# Designing a minibinder for GMP synthase, one mutant at a time

The target is GMP synthase [glutamine-hydrolyzing] from Prosthecochloris.

Target sequence: MPLNPLLILQHVAHEGPGLFGEFLKVKNIGVDIVNIYDAHCLPNPSDYKAVITLGGPQSANDRDAAMQRELRNLERILRDEIPYLGVCLGMQTLVQAAGGQVVPCRTKETGWHRANGSPYHVELTVAGIQDPLLTELHPRIGVFQLHGETVELSTTTTLLGTAPDCTNQLVRVGSKAYGIQSHVELTRSMLEAWATIDPDLAQLDRTELTNTYALNATSYQATASSLFENFLAIAGI

Starting minibinder sequence: MSLREQYGFTPEKYERYRRKFRELAERLKRGEVLDEDELFGLLGYGIRMIRDNPDEAEEVYRLLLSVFGEPPEVVYERIKKLL

Predicted starting complex, target first:
């Protein structure tokens, strides 16, 4: 039986827990981190108070054994009402397990700014304003984006936050399972590493990416801390 | 600890967004024009306060209704569509 209250599922090495991991260290909260693609089987989610699934370059539509295990694991998480937070791909797999669909974006979202130059934000719905995950947060959340797929929601999924280019940015399934399409967990070093690895980010000015992080760091990191603290409270951690 | 505190509500968090709400509302009373982010904040914090504190809910609701002429949730959704 695991001693740690939190399980983090990771798809690739460079997309790690980020600011959430730093928060856990500062608060001395134990975590088991498992890479889905290195494991033969996944830990039983019922042994944890909560599960977080991070992003990755894979697709929820991939037919390989590891993705199928992730989707089956999510069905169990939903059935057993285990608190869950999915980021990017982890939101997309959540929505698919809940009966939605994962489809290509009409417009990819990459970096800090939309094509028209305005910053990426997630704008909360009234349901989002009232959700305990988002207590005290401003209704417009500045975010980093890196995704080529988006979700279509089933009737079991509640929309908590929207954006102009990609409507379905922040969702809840049931009462305790959440997904956020955008990245709120990014550290400066993760951004620097991602900019060398990701072909869409490689098309952008790397100095501008890191300068924008630096300009927004206080607000961006405060949002991550508040959102994650709220999630841990929902999970009873 | 109450169920609300377990799900993210605390008196300390409530007081923080209550203070932000009051600051924005006072600026409106002085005749200042709020920008887009400030309007979202005013309405969002107000909607939260109406839910979270029965003692202040009627006052907050009446204030927002007097300023905007419509229920705050309706105004919030309309402002999102205009932007």
């Amino acid at each position: 039986m695991p001693l740690n209250p939190l399980l983090i599922l990771q798809h690739v090495a460079h997309e790690g827990p980020g600011l959430f991991g730093e928060f856990l260290k500062v608060k001395n909260i134990g975590v088991d981190i498992v890479n889905i693609y290195d494991a033969h089987c996944l830990p039983n989610p019922s042994d944890y108070k909560a599960v977080i699934t991070l992003g990755g370059p894979q697709s929820a539509n991939d037919r390989d054994a590891a993705m199928q295990r992730e989707l089956r694991n999510l069905e169990r998480i939903l059935r057993d009402e285990i608190p869950y937070l999915g980021v990017c791909l982890g939101m997309q797999t959540l929505v698919q397990a809940a009966g939605g669909q994962v489809v290509p974006c009409r417009t990819k979202e990459t970096g800090w700014h939309r094509a028209n130059g305005s910053p990426y934000h997630v704008e909360l719905t009234v349901a989002g304003i009232q959700d305990p995950l988002l207590t005290e947060l401003h209704p417009r959340i500045g975010v980093f984006q890196l995704h080529g797929e988006t979700v279509e929601l089933s009737t079991t999924t509640t929309l908590l936050g929207t954006a102009p280019d990609c409507t379905n940015q922040l969702v809840r399934v049931g009462s305790k399972a959440y997904g956020i399409q955008s990245h709120v967990e990014l550290t400066r070093s993760m951004l620097e590493a991602w900019a060398t690895i990701d072909p869409d980010l490689a098309q952008l000015d790397r100095t501008e990416l890191t300068n924008t992080y630096a300009l927004n760091a206080t607000s961006y990191q405060a949002t991550a801390s508040s959102l994650f603290e709220n999630f841990l409270a929902i999970a009873g951690i | 600890m109450s169920l609300r505190e377990q799900y993210g509500f605390t008196p300390e968090k409530y007081e923080r967004y209550r203070r932000k709400f009051r600051e924005l509302a006072e600026r409106l009373k002085r005749g200042e024009v709020l920008d887009e982010d400030e309007l979202f904040g005013l309405l969002g914090y107000g909607i939260r306060m109406i839910r979270d504190n029965p003692d202040e809910a009627e006052e907050v609701y009446r204030l927002l209704l007097s300023v905007f002429g419509e229920p705050p949730e309706v105004v919030y959704e309309r402002i999102k569509k205009l932007l």

Every structure and binding outcome here comes from computation, not experiment.

## 1. Positions 40 and 62

What happens with F to Y at position 40 and R to D at position 62? In the starting binder, our first parent, F40 on helix 2 rests against target R140, while R62 on helix 3 has no consistent target contact.

Result: Predicted affinity decreases, so the parent stays. Y40 still lies against R140, and D62 finds no steady partner. Either the added hydroxyl or the charge reversal could be responsible; the contacts don't say.

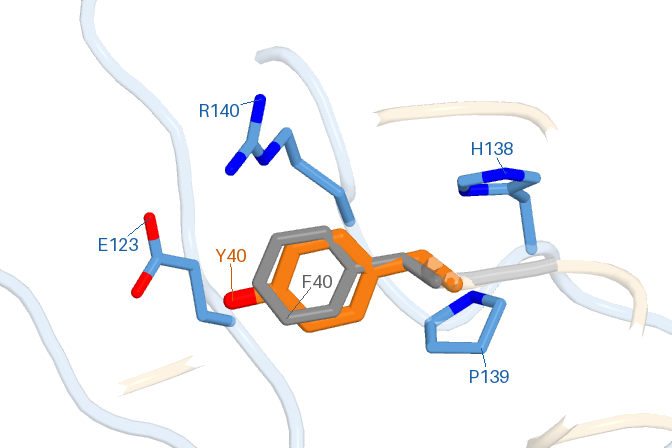
F to Y at position 40, with the old side chain in gray, the new one in orange, and target E123, H138, P139 and R140 in blue. The close-ups each come from a single predicted structure, whose polar contacts are dashed; some don't hold up in repeat predictions, and the text doesn't count them.

## 2. Positions 13 and 51

How does the binder respond to K to E at position 13 plus R to A at position 51? K13, on helix 1, touches target E136 and hydrogen-bonds to N230. R51, on helix 2, lies against target Q130 and hydrogen-bonds to its backbone.

Result: The mutant badly underperforms in silico and is dropped. No reliable complex emerges. A glutamate near target E136 and E229 may be repelled, although the loss of R51 could also contribute.

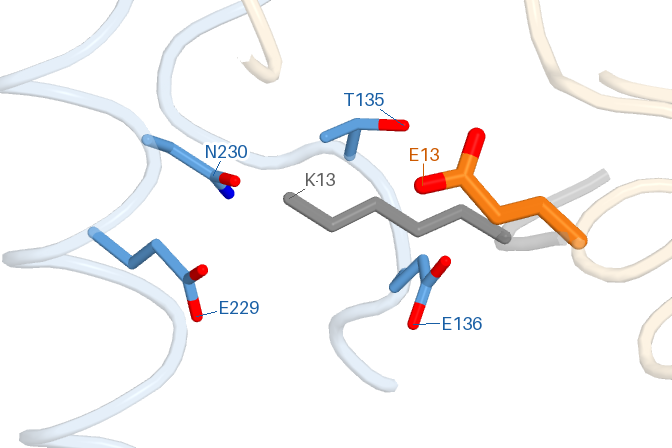
K to E at position 13, with target T135, E136, E229 and N230.

## 3. Position 48

What does R to W at position 48 do? R48, on helix 2, leans on target I129 and hydrogen-bonds to the backbone of I129, L134 and L137.

Result: This mutant is predicted to bind more weakly and is set aside. The binder docks differently, with W48 against target R63. Tryptophan cannot reproduce arginine's fan of hydrogen-bond donors, which probably helps anchor the original arrangement.

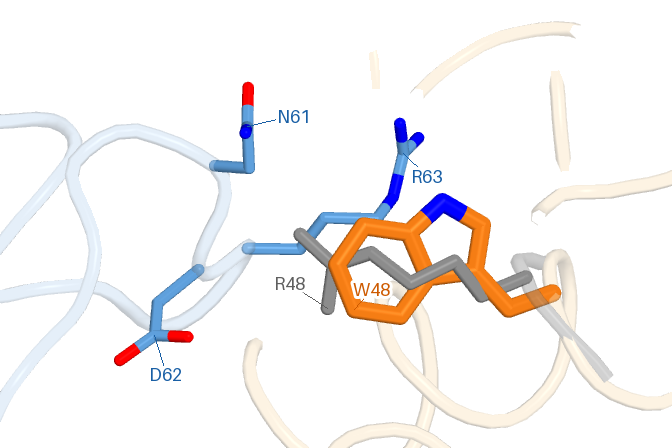
R to W at position 48, with the old binder overlaid on the new pose near target N61, D62 and R63.

## 4. Position 41

What about G to K at position 41? This helix 2 glycine just grazes target H138 and P139.

Result: Predicted affinity decreases sharply, and the parent is retained. The mutant cannot be placed on the target with confidence. Having no side chain, glycine may let the helix approach more closely than lysine allows.

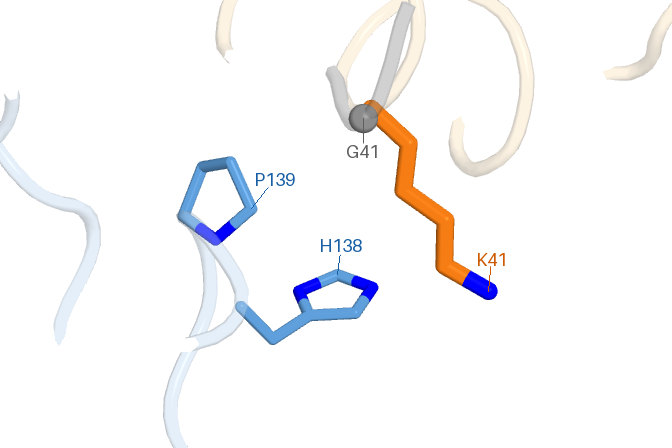
G to K at position 41, beside target H138 and P139.

## 5. Position 9

What follows from F to A at position 9? F9 sits in a binder loop and makes no lasting contact with the target.

Result: Predicted affinity increases, and this mutant becomes the parent. A9 only brushes target T135, but binder R16 gains packing against target E136, as does binder Y76 against target L124. The benefit may be indirect, with removal of the bulky ring letting the binder settle more snugly.

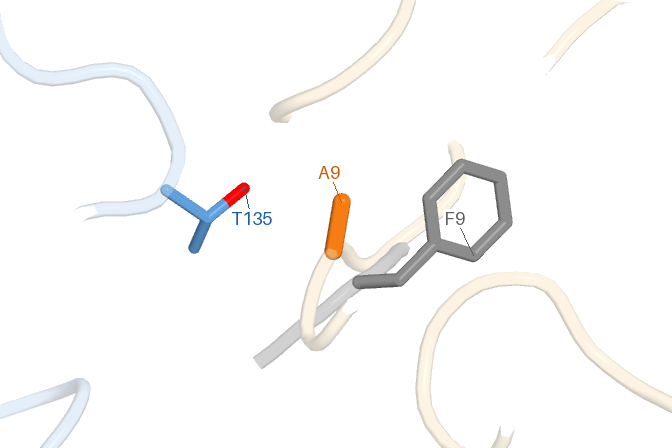
F to A at position 9, near target T135.

## 6. Positions 7 and 73

How do Y to V at position 7 and E to D at position 73 fare together? The binder's loop residue Y7 skims target P132 and T135. E73, on helix 4, rests on target V126 and hydrogen-bonds to Q130.

Result: The pair underperforms in silico, and neither substitution is kept. V7 grazes only P132, D73 hardly reaches V126 and lacks the hydrogen bond, and binder R16 loses its packing against target E136. Shorter reach at either position could explain the decline.

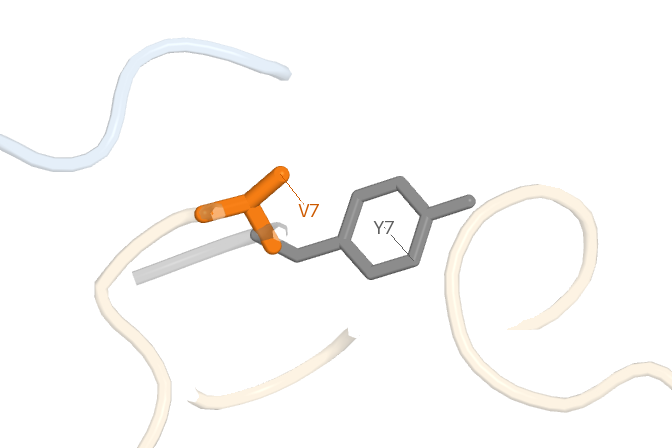
Y to V at position 7, with no target residue close enough to draw.

## 7. Positions 13 and 40

What if K to N at position 13 accompanies F to E at position 40? In this parent, K13 contacts target E136, forms a salt bridge with E229 and hydrogen-bonds to N230. Binder F40 lies against target R140.

Result: The mutant is predicted to bind far more weakly and is discarded. It has no convincing docked structure. Glutamate might seem a natural partner for R140, but it gives up a broad packing surface, while asparagine may be too short at position 13. The two effects cannot be separated.

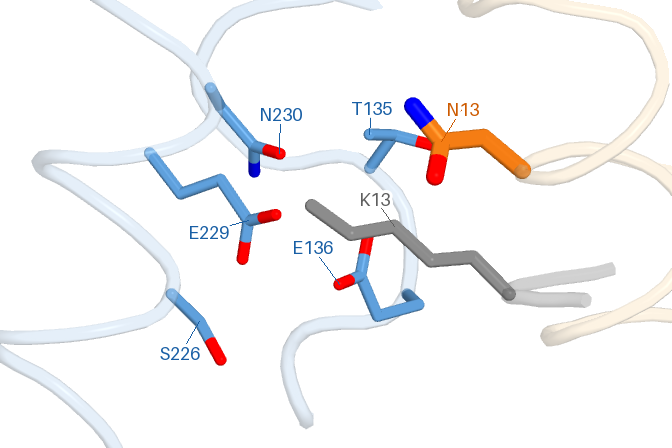
K to N at position 13, with target T135, E136, S226, E229 and N230.

## 8. Position 77

What is the effect of E to N at position 77? E77, on helix 4, sits against target V126 and hydrogen-bonds to its backbone.

Result: Predicted affinity is essentially unchanged, so the parent stays. N77 makes only glancing contact with V126, and binder Y76 stops packing against target L124. The E77 hydrogen bond appears to add little, perhaps because water is an equally good partner.

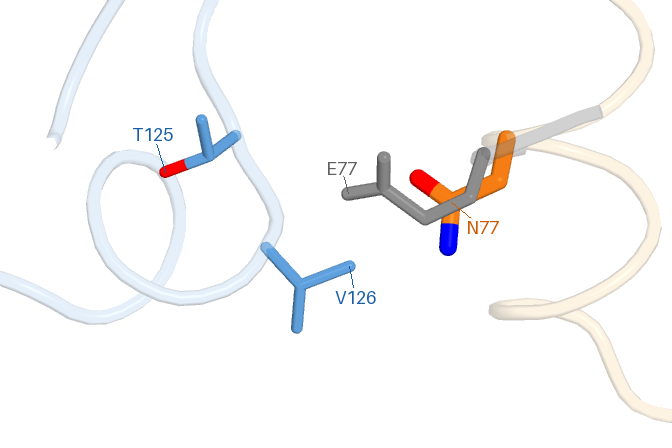
E to N at position 77, beside target T125 and V126.

## 9. Positions 13 and 77

What comes of K to Q at position 13 with E to D at position 77? Binder K13 engages target E136, E229 and N230, while binder E77 contacts target V126 and its backbone.

Result: The mutant roughly matches the parent in silico and is not adopted. Q13 keeps the E136 contact and the N230 hydrogen bond without the salt bridge, and D77 only brushes V126. A long, neutral polar side chain seems adequate at position 13.

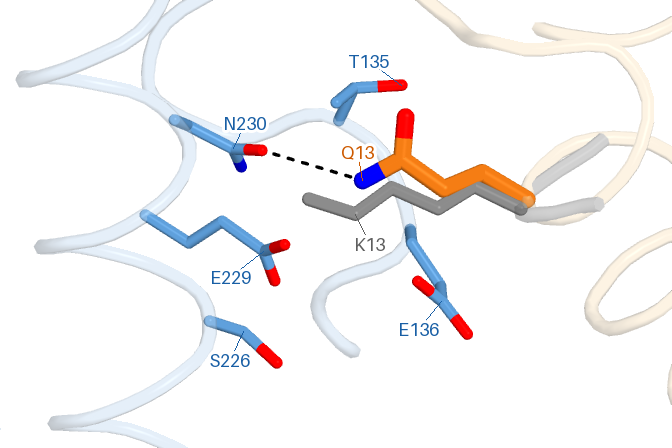
K to Q at position 13, with target T135, E136, S226, E229 and N230.

## 10. Position 80

How does K to R at position 80 play out? K80, on helix 4, lies against target E123.

Result: The mutant is predicted to bind more tightly and becomes the parent, carrying A9 and R80. R80 touches the same E123, while binder Y76 loses its packing against target L124. Arginine's broader charged group may suit the acidic neighbor, but the contacts don't explain the gain.

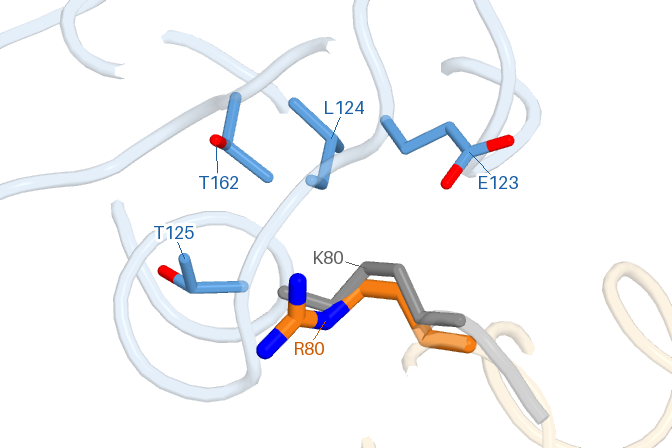
K to R at position 80, with target E123, L124, T125 and T162.

## 11. Position 13

What does K to Q at position 13 do alone? K13 now rests against target E136 and E229, forming a salt bridge with the latter and a hydrogen bond with N230.

Result: Predicted affinity holds about level, and K13 stays. Q13 preserves the E136 and N230 interactions but loses those with E229, which suggests that the salt bridge is dispensable.

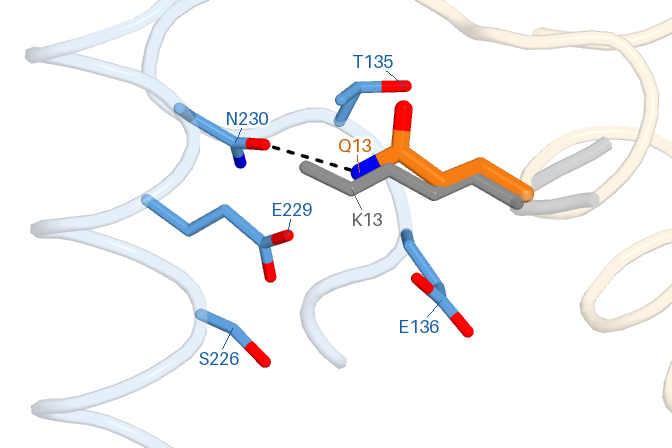
K to Q at position 13, among target T135, E136, S226, E229 and N230.

## 12. Positions 40 and 45

What happens when F to K at position 40 joins Y to T at position 45? Both sit on helix 2, where F40 meets target R140 and Y45 lightly touches target E136, L137 and H138.

Result: Predicted affinity decreases steeply, leaving the parent in place. There is no trustworthy model of the complex. K40 may repel R140, and two aromatic surfaces disappear at once, so neither substitution can take sole blame.

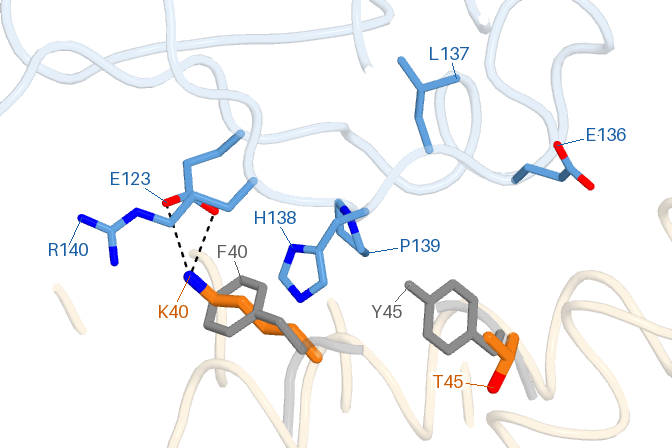
F to K at position 40 and Y to T at position 45, with target E123, E136, L137, H138, P139 and R140.

## 13. Position 48

How does R to L at position 48 compare with the parent? R48 contacts target I129 and donates hydrogen bonds to the backbone of I129, L134 and L137.

Result: This mutant is predicted to bind much more weakly and is dropped. L48 still touches I129, and binder Y76 regains packing against target L124, but leucine's side chain cannot hydrogen-bond. Together with the tryptophan mutant, this suggests that nonpolar bulk cannot replace arginine's bonds to backbone carbonyls.

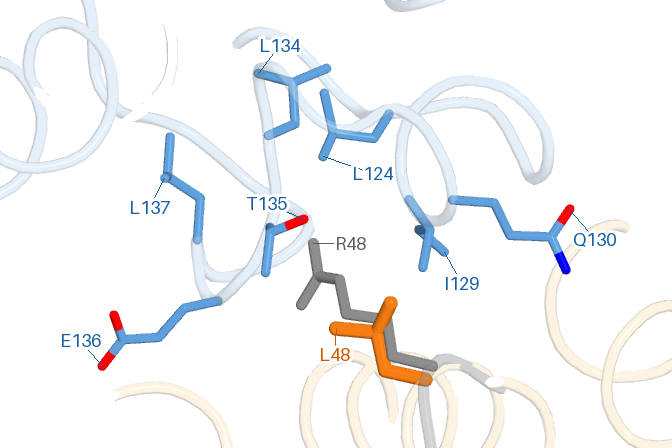
R to L at position 48, with target L124, I129, Q130, L134, T135, E136 and L137.

## 14. Position 41

What does G to K at position 41 do in a parent carrying A9 and R80? G41 still makes only faint contact with target H138 and P139.

Result: It again underperforms in silico by a wide margin, and glycine stays. This time K41 lies against target P139, binder K20 reaches target H138, and binder F40 adds contacts with target E123 and P139. However, binder E36 loses its salt bridge to target R140, and binder D37 its backbone hydrogen bond to H138. Making room for lysine apparently costs more than the new contacts repay.

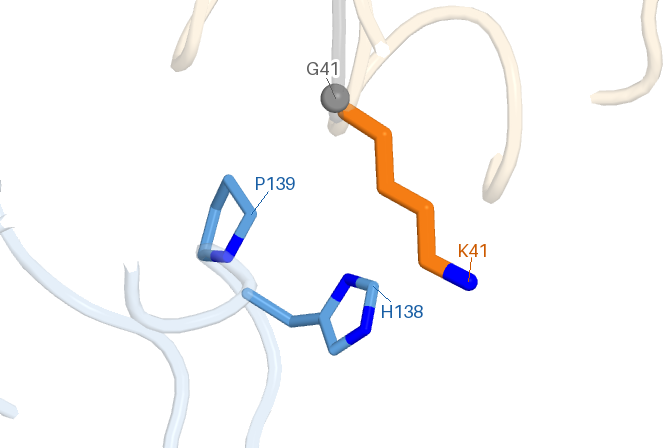
G to K at position 41, next to target H138 and P139.

## 15. Position 45

What about Y to M at position 45? The parent's tyrosine skims target E136, L137 and H138.

Result: Predicted affinity decreases greatly, so Y45 is retained. M45 has no persistent target contact. A rigid ring may cover this surface better than a flexible chain, though such light contacts don't account for the size of the loss.

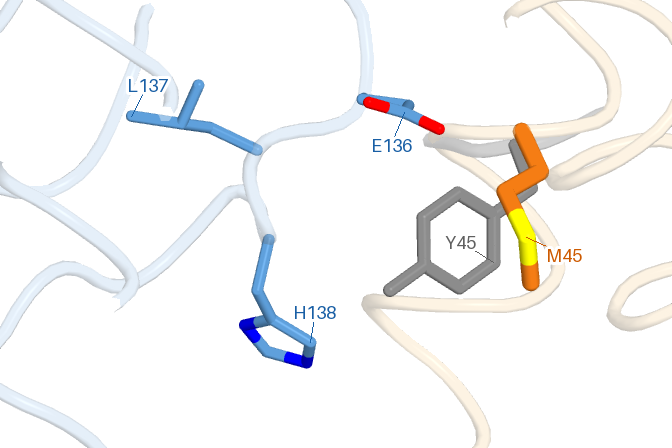
Y to M at position 45, with target E136, L137 and H138.

## 16. Position 76

What follows from Y to D at position 76? Y76, on helix 4, nestles against target I129 and P139 and hydrogen-bonds to the backbone of L124.

Result: The mutant is predicted to bind far more weakly and is not kept. D76 merely grazes target V126. Binder G41 and R48 pick up contacts, but binder K13, R16 and R51 lose interactions with target E229, E136 and Q130, respectively. A short, charged side chain probably suits this nonpolar patch poorly.

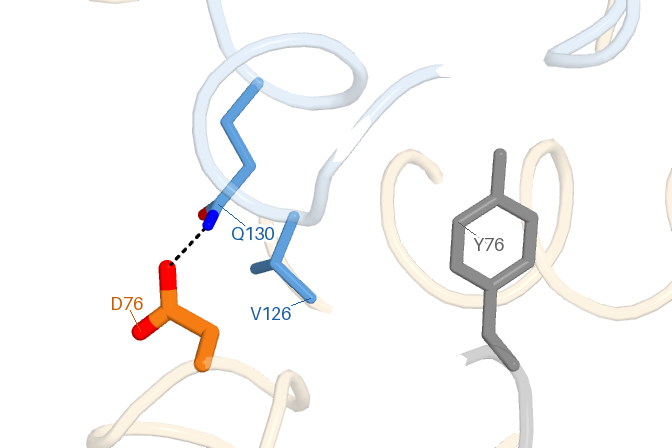
Y to D at position 76, with the old binder overlaid on the new pose near target V126 and Q130.

## 17. Position 47

How does the binder respond to I to A at position 47? I47, on helix 2, presses against target I129 and Q130.

Result: The mutant heavily underperforms in silico, and the parent stands. No dependable binding arrangement is found. Alanine's methyl group likely leaves a gap where isoleucine supplies hydrophobic packing.

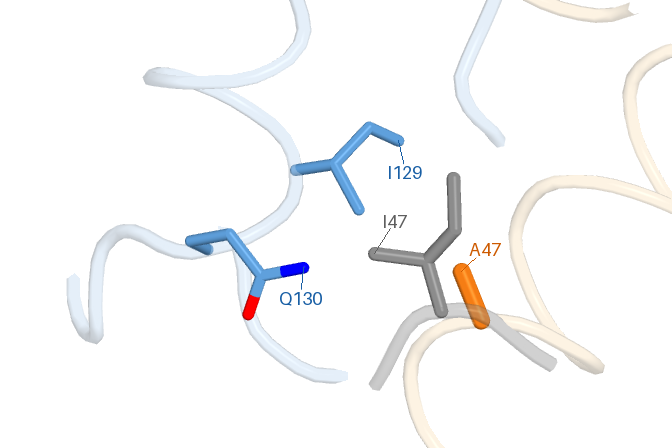
I to A at position 47, beside target I129 and Q130.

## 18. Positions 7 and 51

What comes of Y to P at position 7 with R to G at position 51? Binder Y7 brushes target P132 and T135, while binder R51 rests on target Q130 and hydrogen-bonds to its backbone.

Result: The mutant outperforms the parent in silico, and both substitutions are kept. P7 fits against target P132 and I234, G51 has no steady contact, and binder R80 now also reaches target T162. Binder K13 loses its salt bridge to target E229, and binder R48 its hydrogen bond to target L137. Proline may stiffen the loop while adding nonpolar contact, but neither substitution is tested alone, so the gain belongs to the pair.

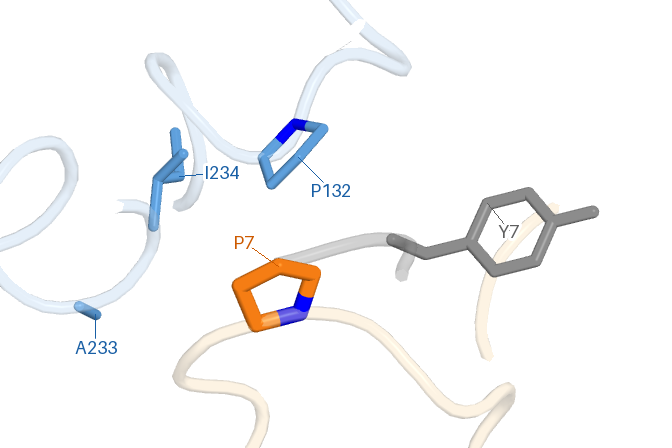
Y to P at position 7, with the old binder overlaid on the new pose near target P132, A233 and I234.

## The resulting design

The best design combines Y to P at position 7, F to A at position 9, R to G at position 51 and K to R at position 80. It is predicted to bind far more tightly than the starting binder, with a confidently modelled interface.

Final sequence: MSLREQPGATPEKYERYRRKFRELAERLKRGEVLDEDELFGLLGYGIRMIGDNPDEAEEVYRLLLSVFGEPPEVVYERIRKLL

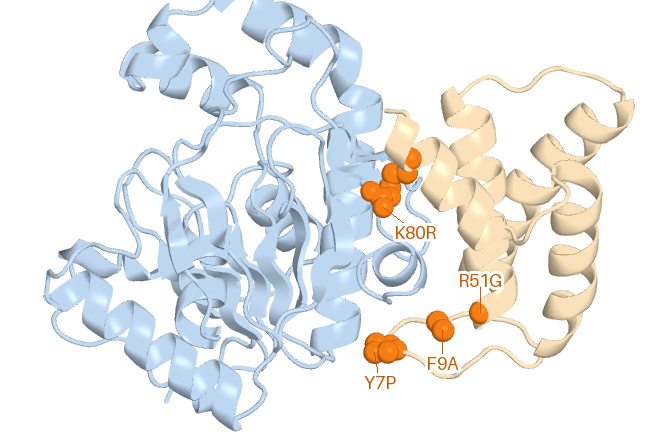
The whole final complex, with the target in pale blue, the binder in pale orange and side chains that differ from the start as orange spheres.

## What this target wants from a binder

The predictions favor an interface carried by binder helices 2 and 4. Around target I129, they call for a substantial hydrophobic side chain at position 47, arginine at 48 to hydrogen-bond with the target backbone, and tyrosine at 76 for both packing and a hydrogen bond.

Along target H138 to R140, they favor glycine at 41 for close approach and tyrosine at 45. Phenylalanine looks preferable at 40, though it is only ever changed alongside another residue. Binder E36 and D37 form salt bridges with target R140, and binder R16 and Y17 engage target E136, but these positions go untested.

Toward the edges, the predictions prefer alanine at 9, arginine at 80, and proline at 7 paired with glycine at 51. Position 13 accepts lysine or glutamine, and position 77 tolerates shorter polar residues.

The substitutions to avoid, by these predictions, are those that crowd position 41, shrink 47, replace the arginine at 48, or remove the aromatic ring at 45 or 76.